Q: What surface of the target does the binder cover?

A: The target is the protein component of ribonuclease P from Gammaproteobacteria. The binder, a helical miniprotein of 79 residues, lies across a helix and neighboring strands, where aromatic and aliphatic side chains are bordered by charged loops. All structures and binding effects here are computed, not measured.

Q: The target sequence is: MNYRFTRAQRLLTPADYSRTFDHPFRSSDRYFTVLAKAQAEKGQGRLGLAIAKKQLKKAHDRNLVKRIVRESFRLQQEKLTGFDIVVLVKGNVSLDNRQLLHQSLKQHWERIEKL

The starting binder is: QEEEEEEEEEENEELNKKVTMKLLKMLEYLPDPSDKKELKKIIKRIRKMLKKGGGLSKRVKRMIEFFIEMAAETLEELQ

Backbone model:
């Protein structure tokens, strides 16, 4: 499981994270803050995740949110070409209605696509 | 002489990698928004990294500043 991440999950070296956090495009709603930075050399989109353990204390819940974000990213990955993306998961995500999370993420991806 | 400069550059790269990884770990362990005391500790720790910034790249310093901004916004919302 841990080393079977898709290429989309294995996104960022430490240097790539520092570049992504240097004045990124920022899209935020009640569930997520999504940060996007254009790659110096355009390639496949890459995804990083940050989930606060205090806000999602159960490992099962954290793994579920990771799967939701990764699946949403994969489904839209053609739109996200050329970007390094970090998703920050807020504490008020509702795991009881996963469709709302997918809709939220899709809107964030569309805002990045229009860049 | 040139070996000393190369060793310093390697140490700076390693420092920047370590600081970046430490910041990413802090992000994964950010406290509940309702925990002002823990947020204040995190902000203080991050600011120390910036003050002891010899060898940190501009990009890593901006990352630190971004984390401070995010944490300060969270703290403000808890008021």
């Amino acid at each position: 499981m841990n080393y079977r991440f898709t290429r989309a999950q294995r996104l960022l070296t430490p240097a790539d994270y520092s570049r992504t956090f240097d004045h990124p495009f920022r899209s935020s709603d009640r569930y997520f803050t999504v940060l996007a930075k254009a790659q110096a050399e355009k390639g496949q989109g890459r995804l990083g995740l940050a989930i606060a353990k205090k806000q999602l204390k159960k490992a099962h819940d954290r793994n579920l949110v990771k799967r939701i974000v990764r699946e949403s990213f994969r489904l839209q990955q053609e739109k996200l070409t050329g970007f390094d993306i970090v998703v920050l998961v807020k504490g008020n995500v509702s795991l009881d209605n996963r469709q709302l999370l997918h809709q939220s993420l899709k809107q964030h991806w569309e805002r990045i696509e229009k860049l | 002489q040139e070996e000393e400069e190369e060793e310093e550059e390697e140490e700076n790269e390693e420092l920047n990698k370590k600081v970046t990884m430490k910041l990413l770990k802090m992000l994964e362990y950010l406290p509940d928004p309702s925990d002002k005391k823990e947020l204040k500790k995190i902000i203080k720790r991050i600011r120390k990294m910036l003050k002891k910034g010899g060898g940190l790249s501009k990009r890593v310093k901006r990352m630190i500043e971004f984390f401070i901004e995010m944490a300060a916004e969270t703290l403000e919302e808890l008021q």

What does the first swap, Met63→Tyr, do?

A: It is computed to be unfavorable. Met63, in the binder's third helix, rests against target Ser18 and Phe21, and with tyrosine no reliable binding arrangement emerges. A rigid ring may fit poorly where a flexible chain sat.

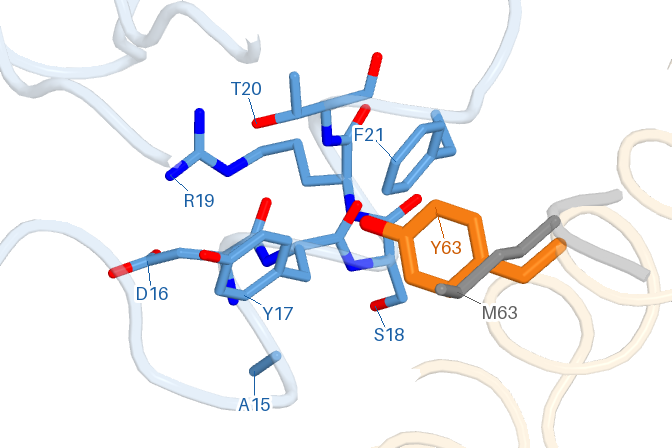
Met63→Tyr is overlaid on the earlier pose near target Ser18 and Phe21, with the old side chain gray, the new one orange and target residues blue. Here and below, any dashes link polar atoms that lie close in one sampled model; the discussion ignores those that don't recur across predictions.

Q: What about Lys17→Leu in the first helix?

A: The modelled interaction gets weaker, and the binder's placement becomes uncertain. Lys17 has no steady target contact in the starting design, so contacts don't explain this.

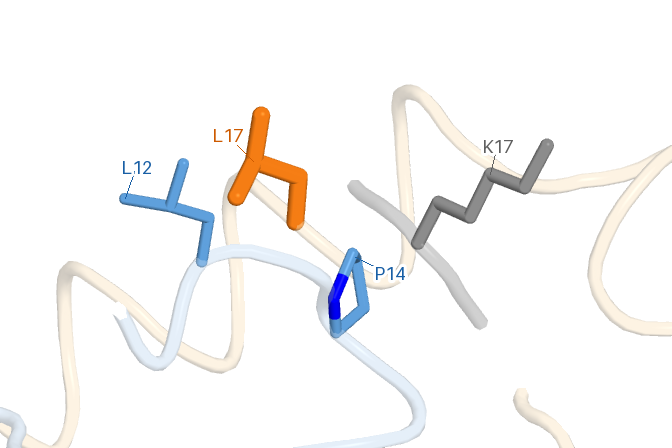
Lys17→Leu is shown with target Leu12 and Pro14.

Q: And Met70→Gln in the third helix?

A: This is computed to be unfavorable. Met70 touches target Leu88, while the variant cannot be placed reliably. A polar amide probably makes a poorer partner for leucine.

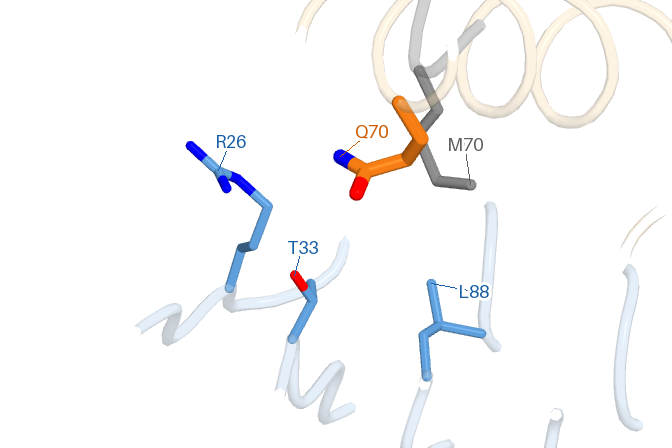
Met70→Gln appears beside target Arg26, Thr33 and Leu88.

Q: What happens with Pro31→Leu, at the end of the first helix?

A: The modelled interaction gets stronger, making this the current lead. Proline only grazes target Lys54 and Gln55. Leucine nestles against target Ala50, Ile51, Ala52 and Leu88, apparently filling a hydrophobic patch, and forms a backbone hydrogen bond with Gly91. Binder Glu38 also gains a salt bridge to target Lys54.

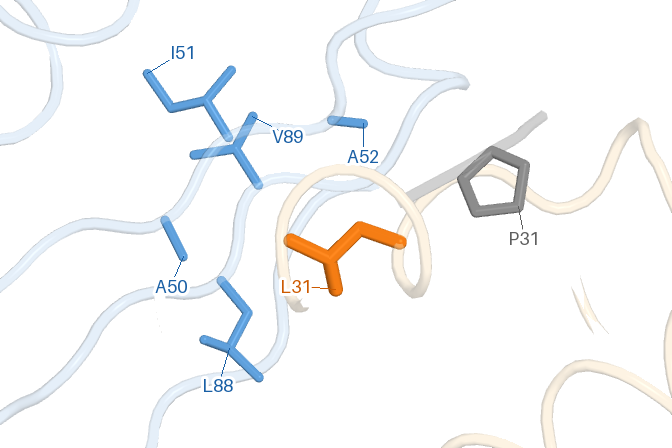
Pro31→Leu is shown near target Ala50, Ile51, Ala52 and Leu88, with the old binder overlaid on the new pose.

Q: How does Leu31→Tyr/Asp35→His/Arg59→Ala fare?

A: It is computed to be strongly unfavorable, leaving no dependable pose. It replaces the leucine on that patch and removes salt bridges from binder Asp35 to target Lys54 and from binder Arg59 to target Asp22. No single swap can be blamed.

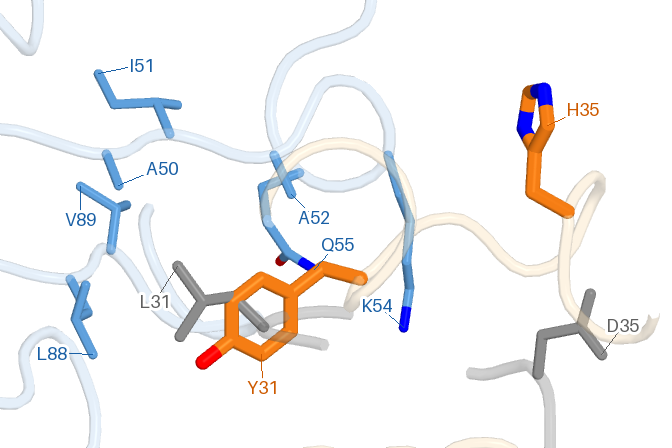
Leu31→Tyr/Asp35→His is drawn with target Ala50, Ile51, Lys54 and Leu88.

Q: What does Glu2→Asp do?

A: The modelled interaction is essentially unchanged, so the current lead stays. Neither acid, early in the first helix, steadily touches the target. Elsewhere, binder Tyr29 meets target Lys53, while binder Lys17 leaves target Pro14.

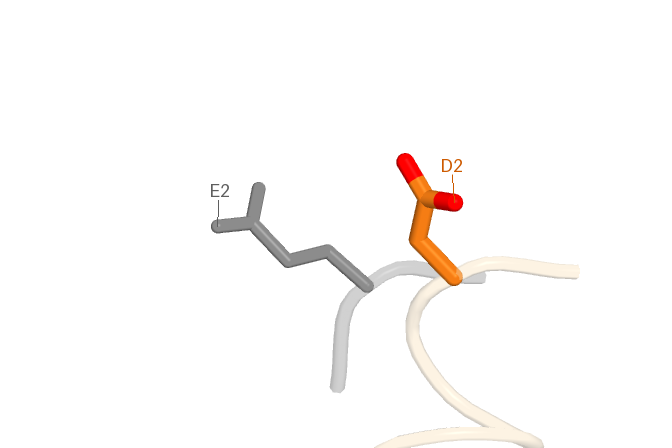
Glu2→Asp is shown with the old binder overlaid on the new pose and no target residue nearby.

Q: And Leu27→Phe/Glu38→Arg/Phe66→Ile?

A: The modelled interaction gets much weaker, with no trustworthy placement. In the current lead, Leu27 touches target Ala50 and Leu88, Glu38 pairs with target Lys54, and Phe66 lies against target Phe21, Pro24 and Leu35. Charge reversal beside a lysine and reshaped hydrophobic contacts could each contribute.

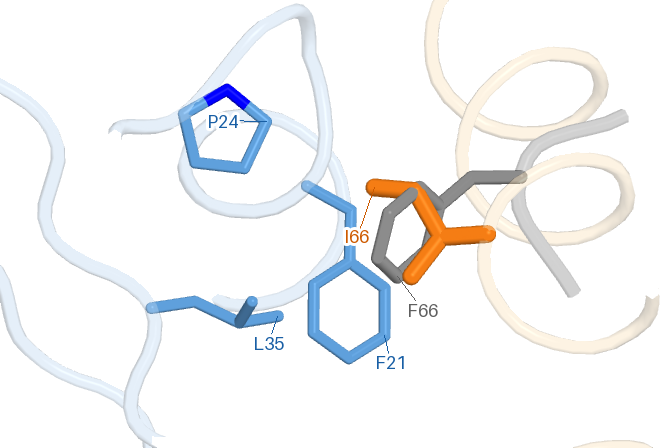
Phe66→Ile appears with target Phe21, Pro24 and Leu35.

Q: What about Phe67→Leu in the third helix?

A: It is computed to be about neutral and is not kept. Leucine touches target Phe21 as phenylalanine does, suggesting the ring is dispensable. Binder Tyr29 gains contact with target Lys53, but binder Glu38 loses its salt bridge.

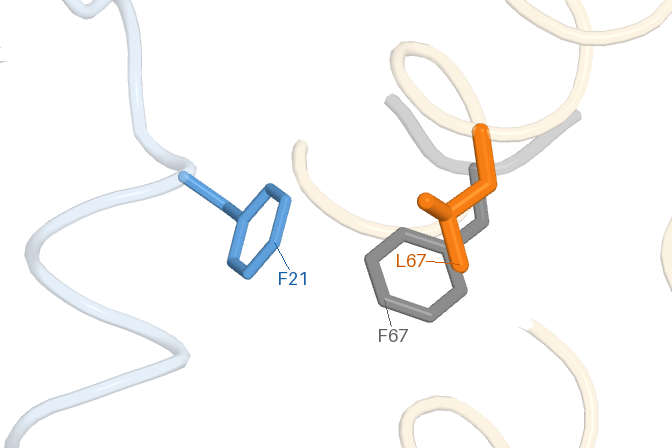
Phe67→Leu is shown beside target Phe21.

Q: What follows from Glu28→Ile in the first helix?

A: This step is computed to be very unfavorable. Glu28 holds target Lys53 through a backbone hydrogen bond and a salt bridge, whereas the variant has no reliable pose. Isoleucine lacks the charge, and its branching may disturb the backbone pairing.

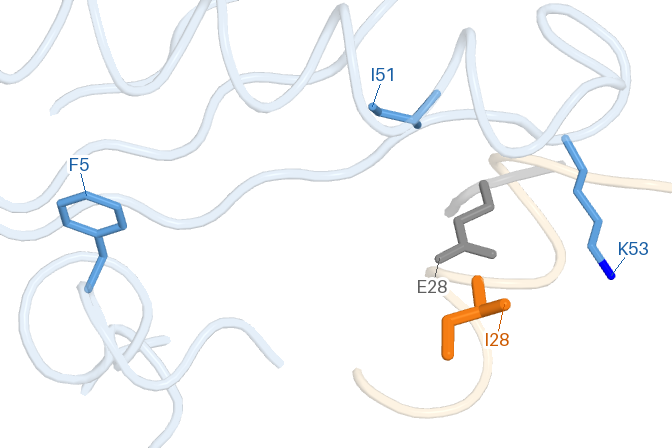
Glu28→Ile is drawn with target Phe5, Ile51 and Lys53.

Q: How about Arg59→Ala/Phe66→Trp/Phe67→Trp?

A: The modelled interaction gets far weaker, and the pose is uncertain. Arg59's salt bridge to target Asp22 is removed, and both rings against target Phe21 grow. Crowding is plausible, but the effects cannot be separated.

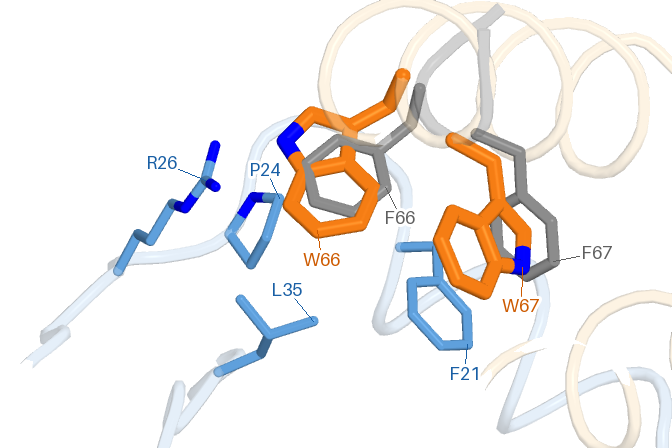
Phe66→Trp/Phe67→Trp is overlaid on the earlier pose near target Phe21, Pro24, Arg26 and Leu35.

Q: And Phe67→Ile?

A: It is computed to be favorable and becomes the current lead. Isoleucine keeps the contact with target Phe21, while binder Tyr29 and Asp32 gain contacts with target Lys53 and Gln55, respectively. Since leucine makes no difference here, isoleucine's particular shape may help seat the binder.

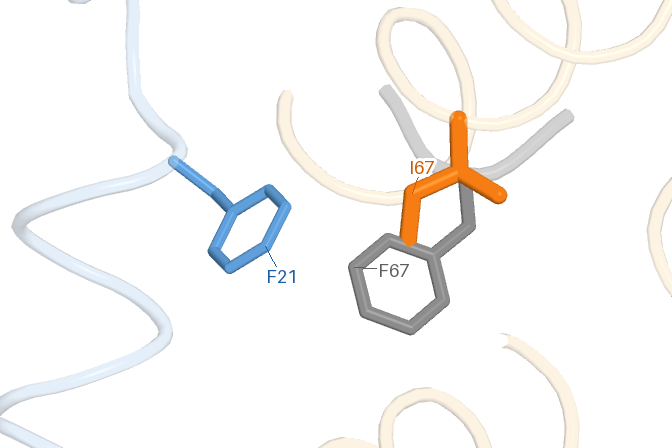
Phe67→Ile is shown beside target Phe21.

Q: What does Glu28→Leu do?

A: The modelled interaction gets much weaker. Leucine lies against target Ala50, Ile51 and Ala52, but the backbone bond to target Lys53 disappears, and binder Leu31 loses target Ala50 and Ala52. The two leucines may compete for one patch.

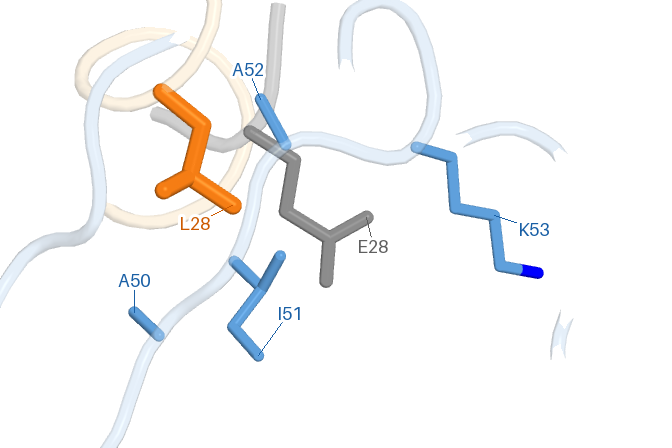
Glu28→Leu appears with target Ala50, Ile51, Ala52 and Lys53.

Q: What about Asp32→Thr/Arg59→Tyr/Arg62→His?

A: Together they are computed to be unfavorable. Asp32, in a binder loop, hydrogen-bonds to the backbone of target Lys54 and Gln55, which threonine merely touches. Both arginines' salt bridges to target Asp22 go, though His62 hydrogen-bonds to it. Binder Ile67 also loses target Phe21. Any of these losses could matter.

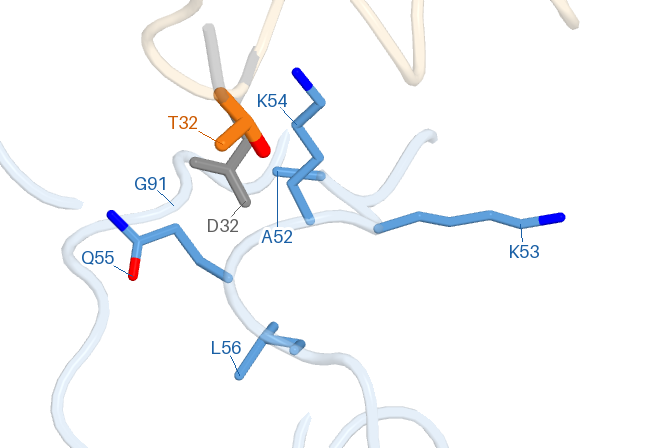
Asp32→Thr is drawn with target Ala52, Lys54, Gln55 and Gly91.

Q: How does Met63→Phe fare?

A: The modelled interaction gets far weaker. Phenylalanine still touches target Ser18 and Phe21, but binder Asp32, Phe66 and Ile67 lose target Ala52, Pro24 and Phe21, respectively. As with tyrosine, a ring here may keep the binder from settling.

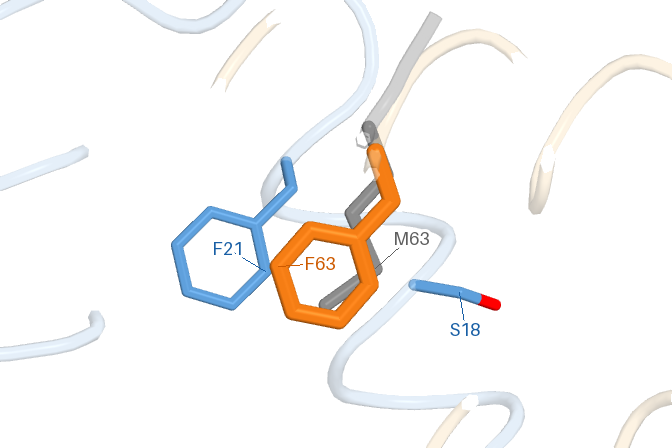
Met63→Phe is shown with target Ser18 and Phe21.

Q: And Asp32→Tyr?

A: This swap is computed to be unfavorable. Tyrosine touches only target Gln55, without aspartate's hydrogen bonds, and binder Glu28 loses its backbone bond to target Lys53. A small carboxylate probably suits this loop's backbone NH groups better.

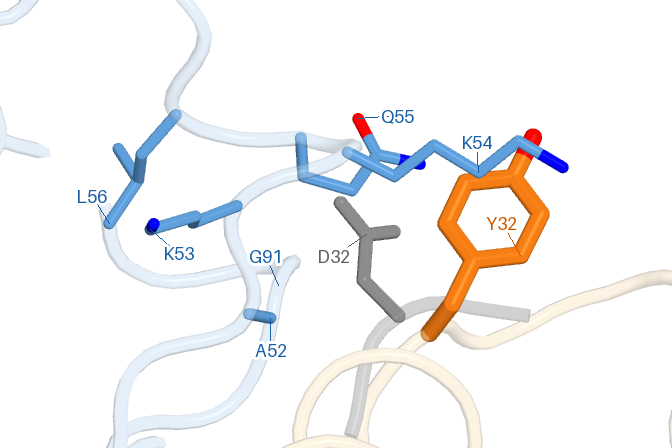
Asp32→Tyr appears beside target Lys53, Lys54 and Gln55.

Q: What happens with Tyr29→Asp/Arg59→Gln/Arg62→His?

A: The modelled interaction gets stronger, and all three swaps join the current lead. Asp29 only brushes target Lys53 and Lys54, giving up tyrosine's hydrogen bond to Lys53. Gln59 still touches target Ser18, Arg19 and Asp22, and His62 hydrogen-bonds to Asp22, but both salt bridges go, as does binder Leu31's bond to target Gly91. Contacts don't explain the gain. A less positive binder may suit this basic surface, though no swap is isolated.

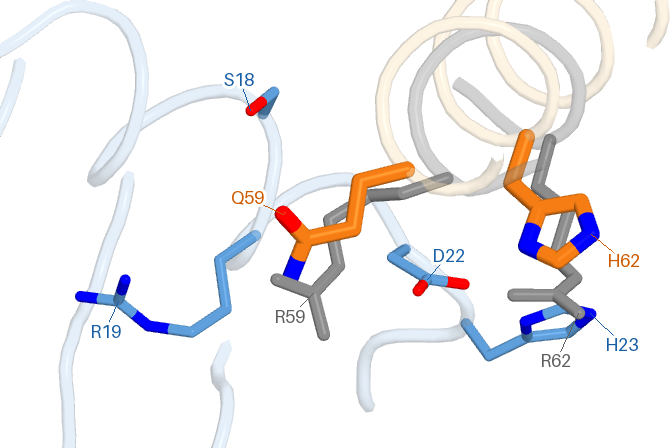
Arg59→Gln/Arg62→His is shown with target Ser18, Arg19, Asp22 and His23.

Q: What about Glu28→Tyr/Asp32→Glu/Gln59→Asn?

A: That is computed to be strongly unfavorable, with no reliable placement. It alters both residues bonded to the backbone of the target's Lys53 to Gln55 loop and shortens the side chain beside target Ser18. Disturbed loop pairing is a plausible cause.

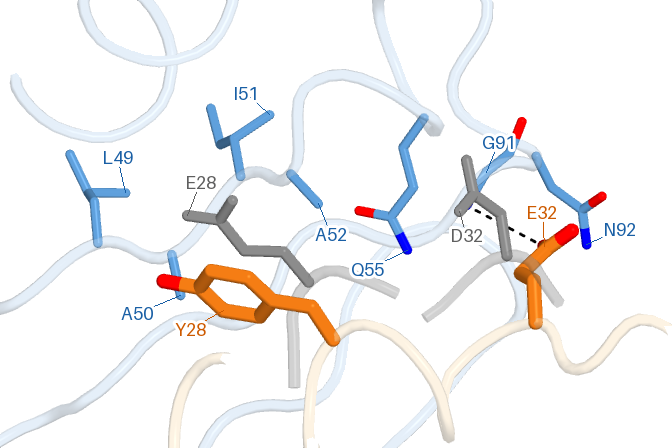
Glu28→Tyr/Asp32→Glu is drawn with target Ile51, Ala52, Gln55 and Gly91.

Q: And Met70→Tyr?

A: The modelled interaction holds about level, so methionine stays. Tyrosine keeps target Leu88 and adds Arg26 and Thr33, and binder Leu31 regains its backbone bond. However, binder Phe66 loses target Arg26 and binder Ile67 loses target Phe21, perhaps offsetting the gains.

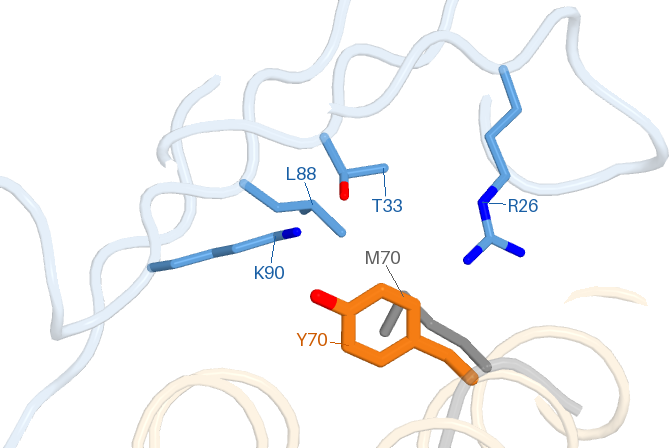
Met70→Tyr appears with target Arg26, Thr33, Leu88 and Lys90.

Q: Which design comes out best overall?

A: It carries Tyr29→Asp/Pro31→Leu/Arg59→Gln/Arg62→His/Phe67→Ile. Its modelled interaction is far stronger than the starting design's, and its interface is predicted with confidence.

Its sequence is: QEEEEEEEEEENEELNKKVTMKLLKMLEDLLDPSDKKELKKIIKRIRKMLKKGGGLSKQVKHMIEFIIEMAAETLEELQ

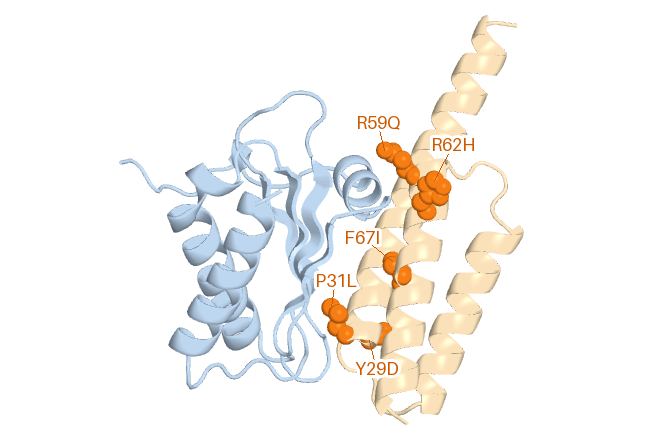
The final complex shows the target in pale blue and the binder in pale orange, with side chains that differ from the start as orange spheres.

Q: What does this target want from a binder?

A: The predictions favor well-fitted hydrophobic side chains on two patches. Around target Phe21, that means flexible Met63 and branched Ile67 on the binder, alongside Leu24, Leu27 and Phe66. Over target Ala50 to Ala52 and Leu88, it means leucine at binder position 31, with methionine or tyrosine at 70.

At the edges, they favor binder Glu28 and Asp32 bonding to the backbone of the target's Lys53 to Gln55 loop. The best model also keeps binder Glu38 and Glu73 paired with target Lys54 and Arg26. Binder Asp29, Gln59 and His62 are supported only as a set.

On the binder, the predictions argue against aromatic rings at 63, hydrophobic replacements at 28, tyrosine at 32, glutamine at 70 and leucine at 17. New contacts seem to offer little when they cost existing ones.